The binder covers a stretch of mostly β-strand surface on the phage gp6-like head-tail connector protein from Brevibacillus. The patch is rich in valines and takes in a few loops and a short helical turn. The binder itself is a 68-residue minibinder that lays two helices against it.

Target sequence: MAMKLVVKPTQEPITLEEMKAYLRIDDNEFDDVIPSLIQAAVEHCEIYQNRAYITQAWEITFDHFPQSYIKIPKPPLQEVVGITFIDKDGNQIAWGPENYIVDNYSEPGRIVLAHGKTWPSVTLQPINGVRIQFVAGYGDPTDIPERVKQAIKIFVAHRFEFPESEDVPAVVYSLLRPTRISPL

Starting binder: SKENLKRQLKLLQRFLEQYAEMFRSSDAGSPEAIERFMAVFKVLLKMLVSVSEKLEEEEEEEEEEEEQ

The two are predicted to dock like this:
């Protein structure tokens, strides 16, 4: 399985202004620094939990037709945009949504063949012949769990106060661990 | 960056066009199929609007910096 982020989040879970309020900063001296600290903290927390926070789009690929459920990384899964196959001759085959069922209630999300459907009778190209585009994340900043937002704020505050430290406060992991997803 | 946002905007437009074409050519007119189409379409459109707004914001910031 290979993965590619194709549409990045357009927002962060925590705004510059929210973070300045948390740090009790009243001026704009650090307006160039704090956004990068927020971004780094968000990336760290997303990797640790194996989740997407703000709405974002991914493409995943496989070399073979799956034998059972397809597990979709980066929960929560919002929607499956499309599934395509590339055959041995390079022909692109769109596989319509009537052929599969999407489970976006589970974490990770899942895709399974609809009742009575089979994978197409084609020989896939040797690599990346199965392609799935999907949208993942909790949604907008207001949809992000408060435990996640608090973990991000604590991480940013620590990096702001101790910029050369490699440590991450243990409480960050305590806040994130209960909803951490195992790697796929 | 502004180039990356433009690329993402084009990609989202392509997703919307491909998804609309797939639905138009489909014989699936069931309520469940229509509901699923609308859900996917809404998410893609929301993302497209968000990327477009971010691009406009960066263009405005760039113009303000050039004027100073």
């Amino acid at each position: 399985m290979a993965m590619k982020l194709v549409v990045k989040p357009t927002q962060e879970p925590i705004t510059l202004e929210e973070m300045k309020a948390y740090l009790r900063i009243d001026d704009n001296e650090f307006d160039d620094v704090i956004p990068s600290l927020i971004q780094a903290a968000v990336e760290h927390c997303e990797i640790y939990q194996n989740r997407a926070y703000i709405t974002q789009a991914w493409e995943i690929t496989f070399d073979h037709f799956p034998q059972s459920y397809i597990k979709i990384p980066k929960p929560p899964l919002q929607e499956v945009v499309g599934i395509t196959f590339i055959d041995k001759d390079g022909n692109q085959i769109a596989w319509g949504p009537e052929n599969y069922i999407v489970d976006n209630y589970s974490e990770p999300g899942r895709i399974v063949l609809a009742h009575g459907k089979t994978w197409p009778s084609v020989t896939l190209q040797p690599i990346n012949g199965v392609r799935i585009q999907f949208v993942a994340g909790y949604g907008d900043p207001t949809d992000i769990p408060e435990r996640v937002k608090q973990a991000i704020k604590i991480f940013v505050a620590h990096r702001f106060e101790f910029p050369e430290s490699e440590d991450v406060p243990a409480v960050v992991y305590s806040l994130l661990r209960p909803t951490r997803i195992s790697p796929l | 960056s502004k180039e990356n946002l433009k690329r993402q905007l084009k990609l989202l437009q392509r997703f919307l066009e491909q998804y609309a074409e797939m639905f138009r050519s489909s014989d699936a007119g069931s309520p469940e199929a229509i509901e699923r189409f609308m859900a996917v379409f809404k998410v893609l459109l929301k993302m497209l609007v968000s990327v477009s707004e971010k691009l406009e914001e960066e263009e405005e910031e760039e113009e303000e910096e050039e004027e100073q």

At the start, the binder's first helix sets Gln8, Leu11, Leu12 and Phe15 around target Val6 and Val7. Its second helix brings Val43, Leu44 and Met47 to the surface around target Val81 and Val135. All structures and outcomes here are computed, not measured: each effect comes from comparing predicted interfaces. Every step edits the best binder so far, which I call the template.

Step 1 puts tyrosine in place of Arg36, leucine in place of Val51 and arginine in place of Lys54, and is predicted to destabilize the complex. In the template, Arg36 grazes target Pro97, Val51 lies just within reach of target Val7 and Thr10, and Lys54 rests on that threonine. The variant cannot be placed reliably, so there are no new contacts to explain the loss.

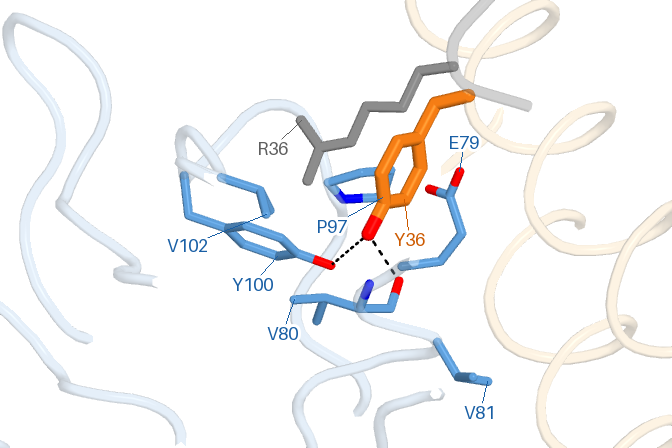
Tyrosine in place of binder Arg36 near target Glu79, Pro97 and Tyr100, with the old side chain gray, the new one orange and target residues blue. These views use one predicted model apiece and draw its polar contacts as dashes; the description keeps to bonds found in a majority of the models.

Step 2, with arginine in place of Lys10 and isoleucine in place of Ala33, is predicted to stabilize the complex greatly. Position 10 has no lasting contact either way. Ala33 has none either, but the longer, branched isoleucine reaches Pro97 and Glu98 on the target's helical turn. Binder Phe37 also settles against Pro97, while Phe15 loses target Val6. Covering the nonpolar proline ring is the likeliest source of the gain, though the edits are not tested separately. Both enter the template.

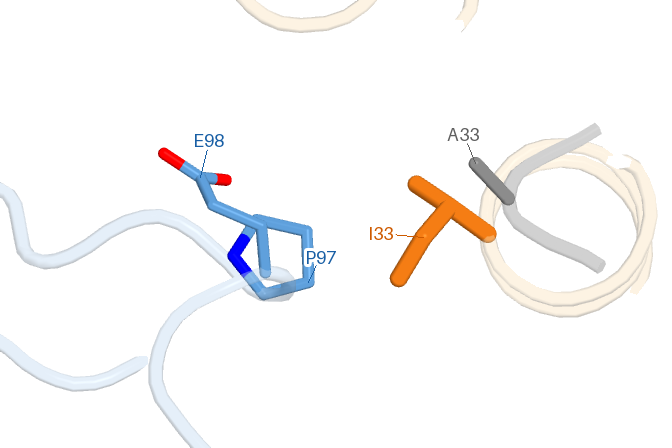
Isoleucine in place of binder Ala33, beside target Pro97 and Glu98.

Step 3 brings asparagine in place of Leu11, asparagine in place of Tyr19 and glycine in place of Asp27. Together they are predicted to stabilize the complex. Asn11 sits on target Val6 as the leucine did, Asn19 gives up a faint touch on target Val81, and loop position 27 stays out of contact. The gains appear elsewhere: binder Phe15 regains Val6, Ile33 adds Pro97, and Val40 meets Val81. The helices may be seating better, perhaps helped by a more flexible loop. All three edits are carried forward.

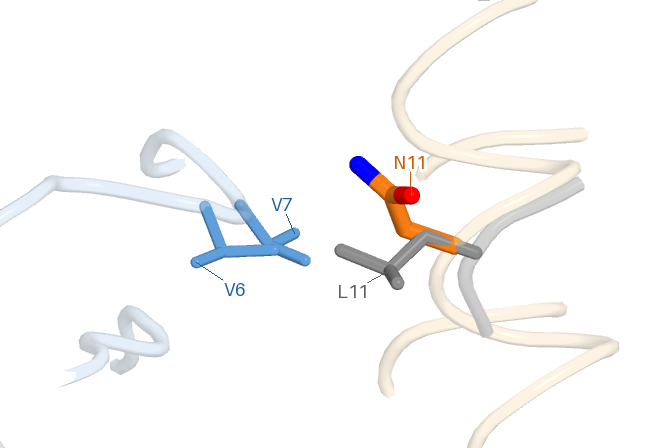
Asparagine in place of binder Leu11, beside target Val6 and Val7.

In step 4, aspartate in place of Phe15 and tyrosine in place of Phe37 are predicted to destabilize the complex. The Phe15 ring spans target Val6, Val81 and Gln133, whereas aspartate only brushes Gln133. Tyr37 keeps the contact with target Pro97, and binder Ser50 trades packing on target Thr10 for a hydrogen bond. The probable cost is exchanging a broad nonpolar ring for a short, charged group next to two valines.

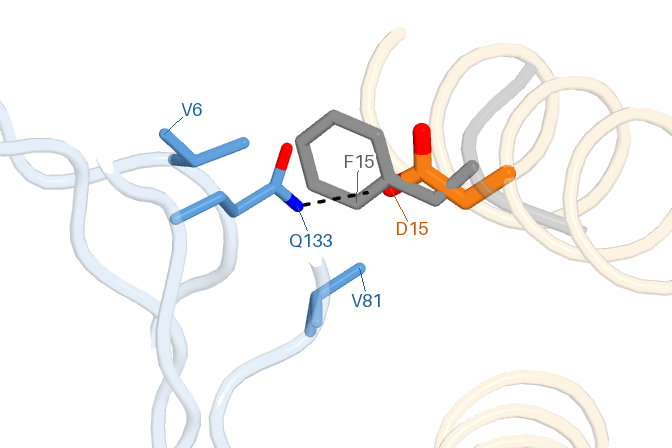
Aspartate in place of binder Phe15, with target Val6, Val81 and Gln133.

Step 5 tries glutamate in place of Met22 and leucine in place of Ile33, and predicted stability hardly moves. In this template Met22 only skims the target from Ala94 to Pro97, and glutamate is similarly peripheral. Leucine covers target Pro97 and Glu98 just as isoleucine does, suggesting that either aliphatic shape serves. The template is kept.

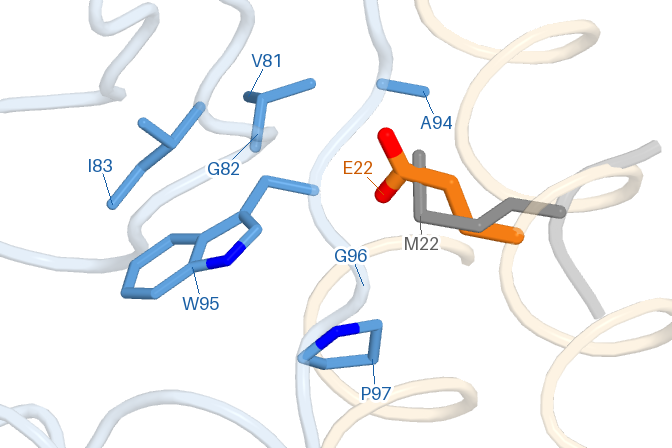
Glutamate in place of binder Met22, near target Val81, Ile83 and Ala94 through Pro97.

Step 6 combines serine in place of Met22, alanine in place of Ser25 and glutamine in place of Ser50. The complex is predicted to be about as stable as before. Ser22 and Ala25 make only glancing contacts around the target's helical turn, Gln50 sits more loosely on target Thr10 than serine did, and binder Phe37 slips off Pro97. These contacts seem to count for little, and the edits are not adopted.

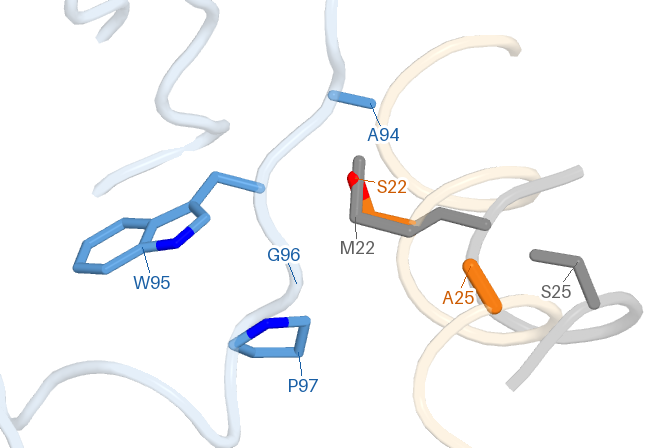
Serine in place of binder Met22 and alanine in place of Ser25, near target Ala94 through Pro97.

With proline in place of Arg36 and isoleucine in place of Leu44, step 7 is predicted to destabilize the complex sharply. In the current template, Arg36 lies against target Pro97 and hydrogen-bonds to the backbone of Pro97 and Tyr100. Proline makes none of these contacts and, lacking an amide hydrogen, may also distort the helix. Ile44 barely reaches target Val81, which leucine covers, and binder Ile33 loses Pro97 as Met22 gains it. Either edit could contribute.

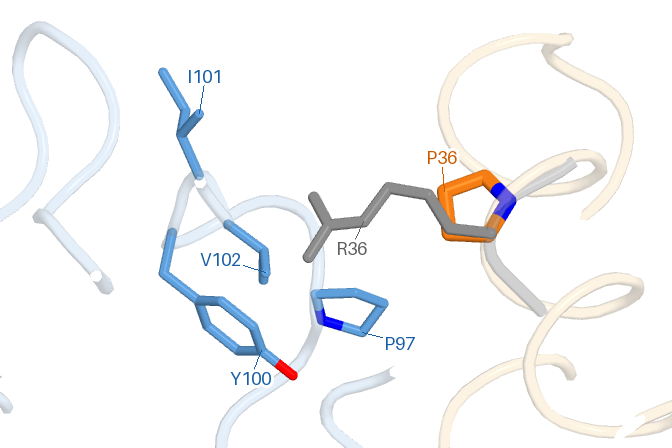
Proline in place of binder Arg36, with target Pro97 and Tyr100 through Val102.

Step 8 uses threonine in place of Met22 and glutamine in place of Met47, a pair predicted to destabilize the complex severely. No dependable pose emerges. In the template, Met47 nestles among target Val7, Thr55, Gln56, Ala57 and Val135. Glutamine is about as long, but its polar amide is costly to take out of water. Since position 22 has already tolerated glutamate and serine, suspicion falls mainly on position 47.

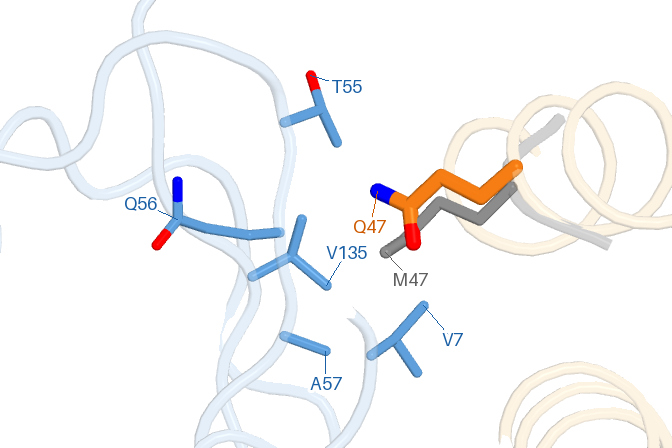
Glutamine in place of binder Met47, overlaid on the template's pose among target Val7, Thr55, Gln56, Ala57 and Val135.

Step 9 introduces isoleucine in place of Asn11, isoleucine in place of Leu12 and histidine in place of Met47. A large destabilization is predicted. Both isoleucines keep their predecessors' contacts, and Ile11 adds target Val7. His47 still meets target Val7, Thr55 and Gln56 but misses Ala57 and Val135, and binder Val40 comes off Val81. A rigid, polar ring probably cannot fill this site as flexible methionine does.

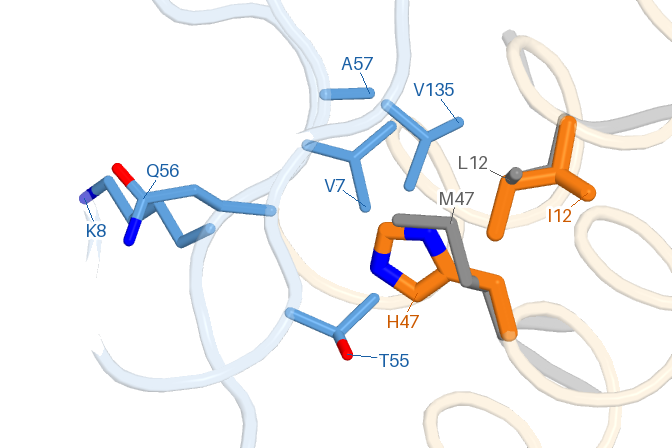
Histidine in place of binder Met47 and isoleucine in place of Leu12, with target Val7, Lys8, Thr55 through Ala57, and Val135.

Step 10 has tyrosine in place of Gln8 and histidine in place of Phe37, and leaves predicted stability essentially unchanged. Gln8 rests on target Val7 and Lys8 and hydrogen-bonds to the Lys8 backbone. Tyrosine loses that bond but extends the packing to target Val6, while His37 lets go of target Pro97. The changes may be individually small or may cancel. The template stays.

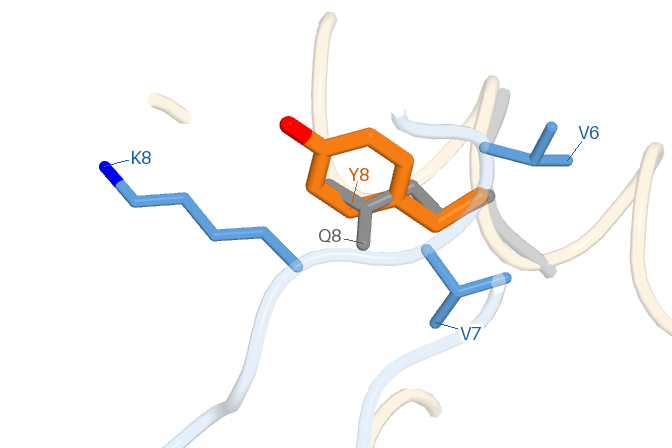
Tyrosine in place of binder Gln8, beside target Val6, Val7 and Lys8.

In step 11, isoleucine in place of Phe37, glycine in place of Ala39 and phenylalanine in place of Leu44 are predicted to destabilize the complex strongly. The contacts do not explain this well. Each position keeps its target partner (Pro97, a marginal Glu79 and Val81, respectively), and although binder Gln8 loses Val7, other contacts form. Glycine may weaken the helix, or phenylalanine may be too bulky at position 44.

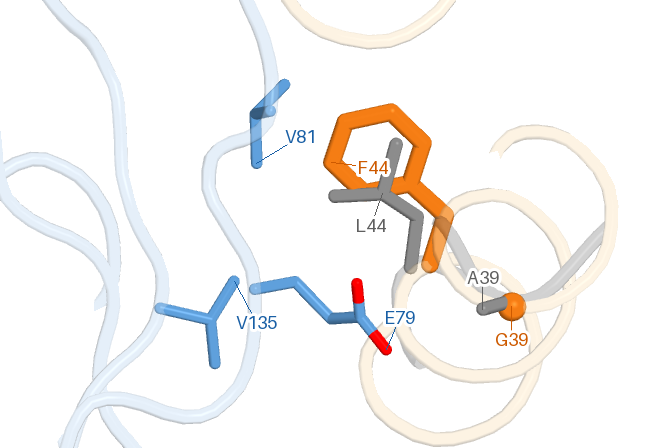
Phenylalanine in place of binder Leu44 and glycine in place of Ala39, with target Glu79, Val81 and Val135.

Step 12 puts histidine in place of Phe15, tryptophan in place of Arg36 and lysine in place of Ser50. This is predicted to destabilize the complex greatly, and the binder's position becomes uncertain. Plausibly, histidine is too polar for target Val6 and Val81, and tryptophan cannot reproduce arginine's bonds to the target backbone. The effect of lysine, where serine met target Thr10, cannot be separated out.

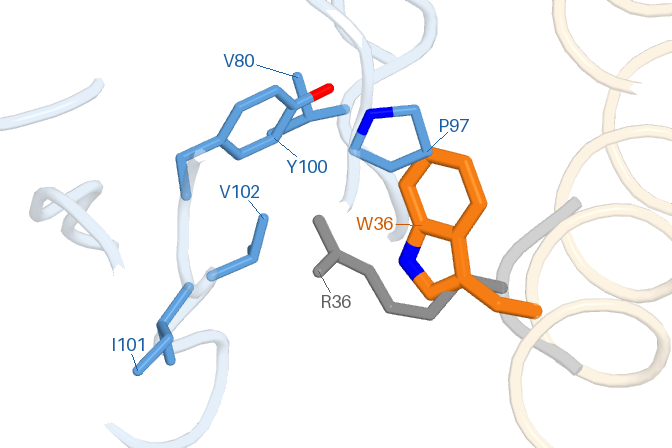
Tryptophan in place of binder Arg36, overlaid on the template's pose near target Val80, Pro97 and Tyr100.

Step 13 takes arginine in place of Gln8, methionine in place of Phe37 and phenylalanine in place of Ala39, and the prediction is a much less stable complex. Again there is no trustworthy pose to inspect. Positions 8 and 37 accepted other residues in step 10, which points tentatively to position 39, where a large ring might crowd the target near Glu79, a residue that alanine only just reaches.

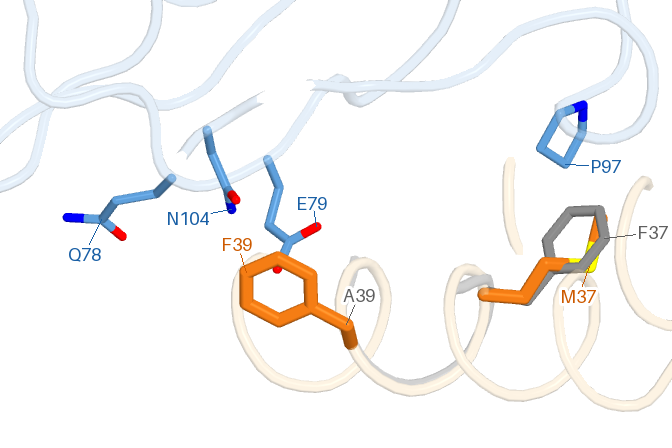
Phenylalanine in place of binder Ala39 and methionine in place of Phe37, overlaid on the template's pose near target Gln78, Glu79, Pro97 and Asn104.

Step 14, with leucine in place of Asn11, tyrosine in place of Arg36 and threonine in place of Ser50, is predicted to destabilize the complex heavily. The variant finds no convincing placement. Leucine at position 11 already sat on target Val6 in earlier templates, and threonine is a modest change beside target Thr10, so losing the arginine's hydrogen bonds is the most likely cause.

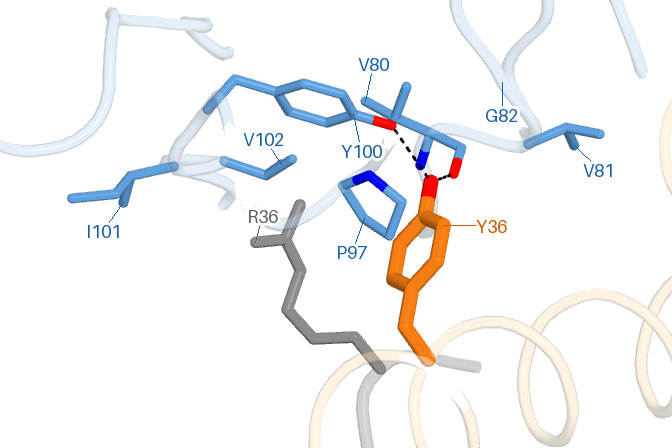
Tyrosine in place of binder Arg36, with target Val80 through Gly82, Pro97 and Tyr100 through Val102.

Step 15 pairs leucine in place of Arg36 with glycine in place of Phe37, and is predicted to destabilize the complex. Leucine's side chain cannot donate hydrogen bonds and only grazes target Glu79 and Pro97, while glycine has nothing to lay on the proline. Binder Met22 and Lys54 pick up target Pro97 and Thr10, respectively, apparently without making up the difference.

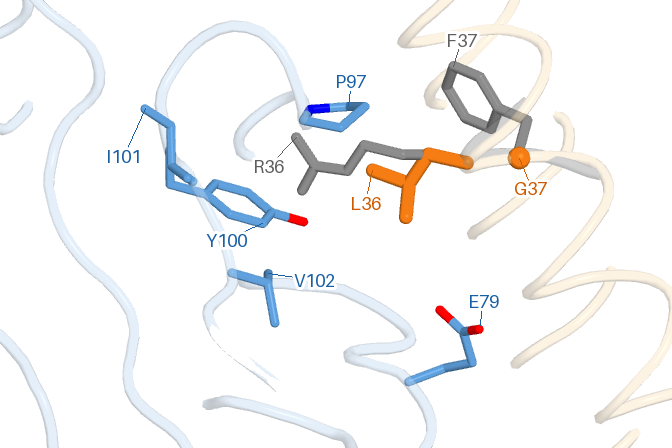
Leucine in place of binder Arg36 and glycine in place of Phe37, near target Glu79, Pro97 and Tyr100.

The best design overall is the template from step 3, carrying Arg10, Asn11, Asn19, Gly27 and Ile33. Its interface is modelled with confidence, and its complex is predicted to be far more stable than the starting one.

Final binder: SKENLKRQLRNLQRFLEQNAEMFRSSGAGSPEIIERFMAVFKVLLKMLVSVSEKLEEEEEEEEEEEEQ

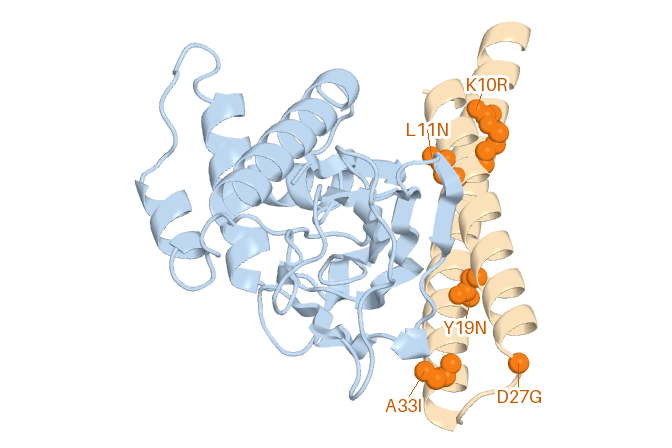
The final complex, with the target pale blue, the binder pale orange and side chains that differ from the start as orange spheres.

For this target, the predictions favor nonpolar side chains over the strand valines: an aromatic Phe15 across target Val6 and Val81, a flexible Met47 among Val7, Ala57 and Val135, and aliphatic Leu12, Val40, Val43 and Leu44 alongside. At the target's helical turn, they favor isoleucine or leucine at binder position 33, and Arg36 bonding to the backbone of target Pro97 and Tyr100. Binder Lys46 also forms a salt bridge with target Asp140, though no step tests it.

Binder positions 8, 22, 37 and 50 appear to tolerate some variation. The predictions disfavor replacing Arg36 or putting polar residues at 15 or 47 and, less certainly, reshaping Leu44 or using glycine or a bulky ring at 39. Because every step changes several residues, each of these preferences remains an inference.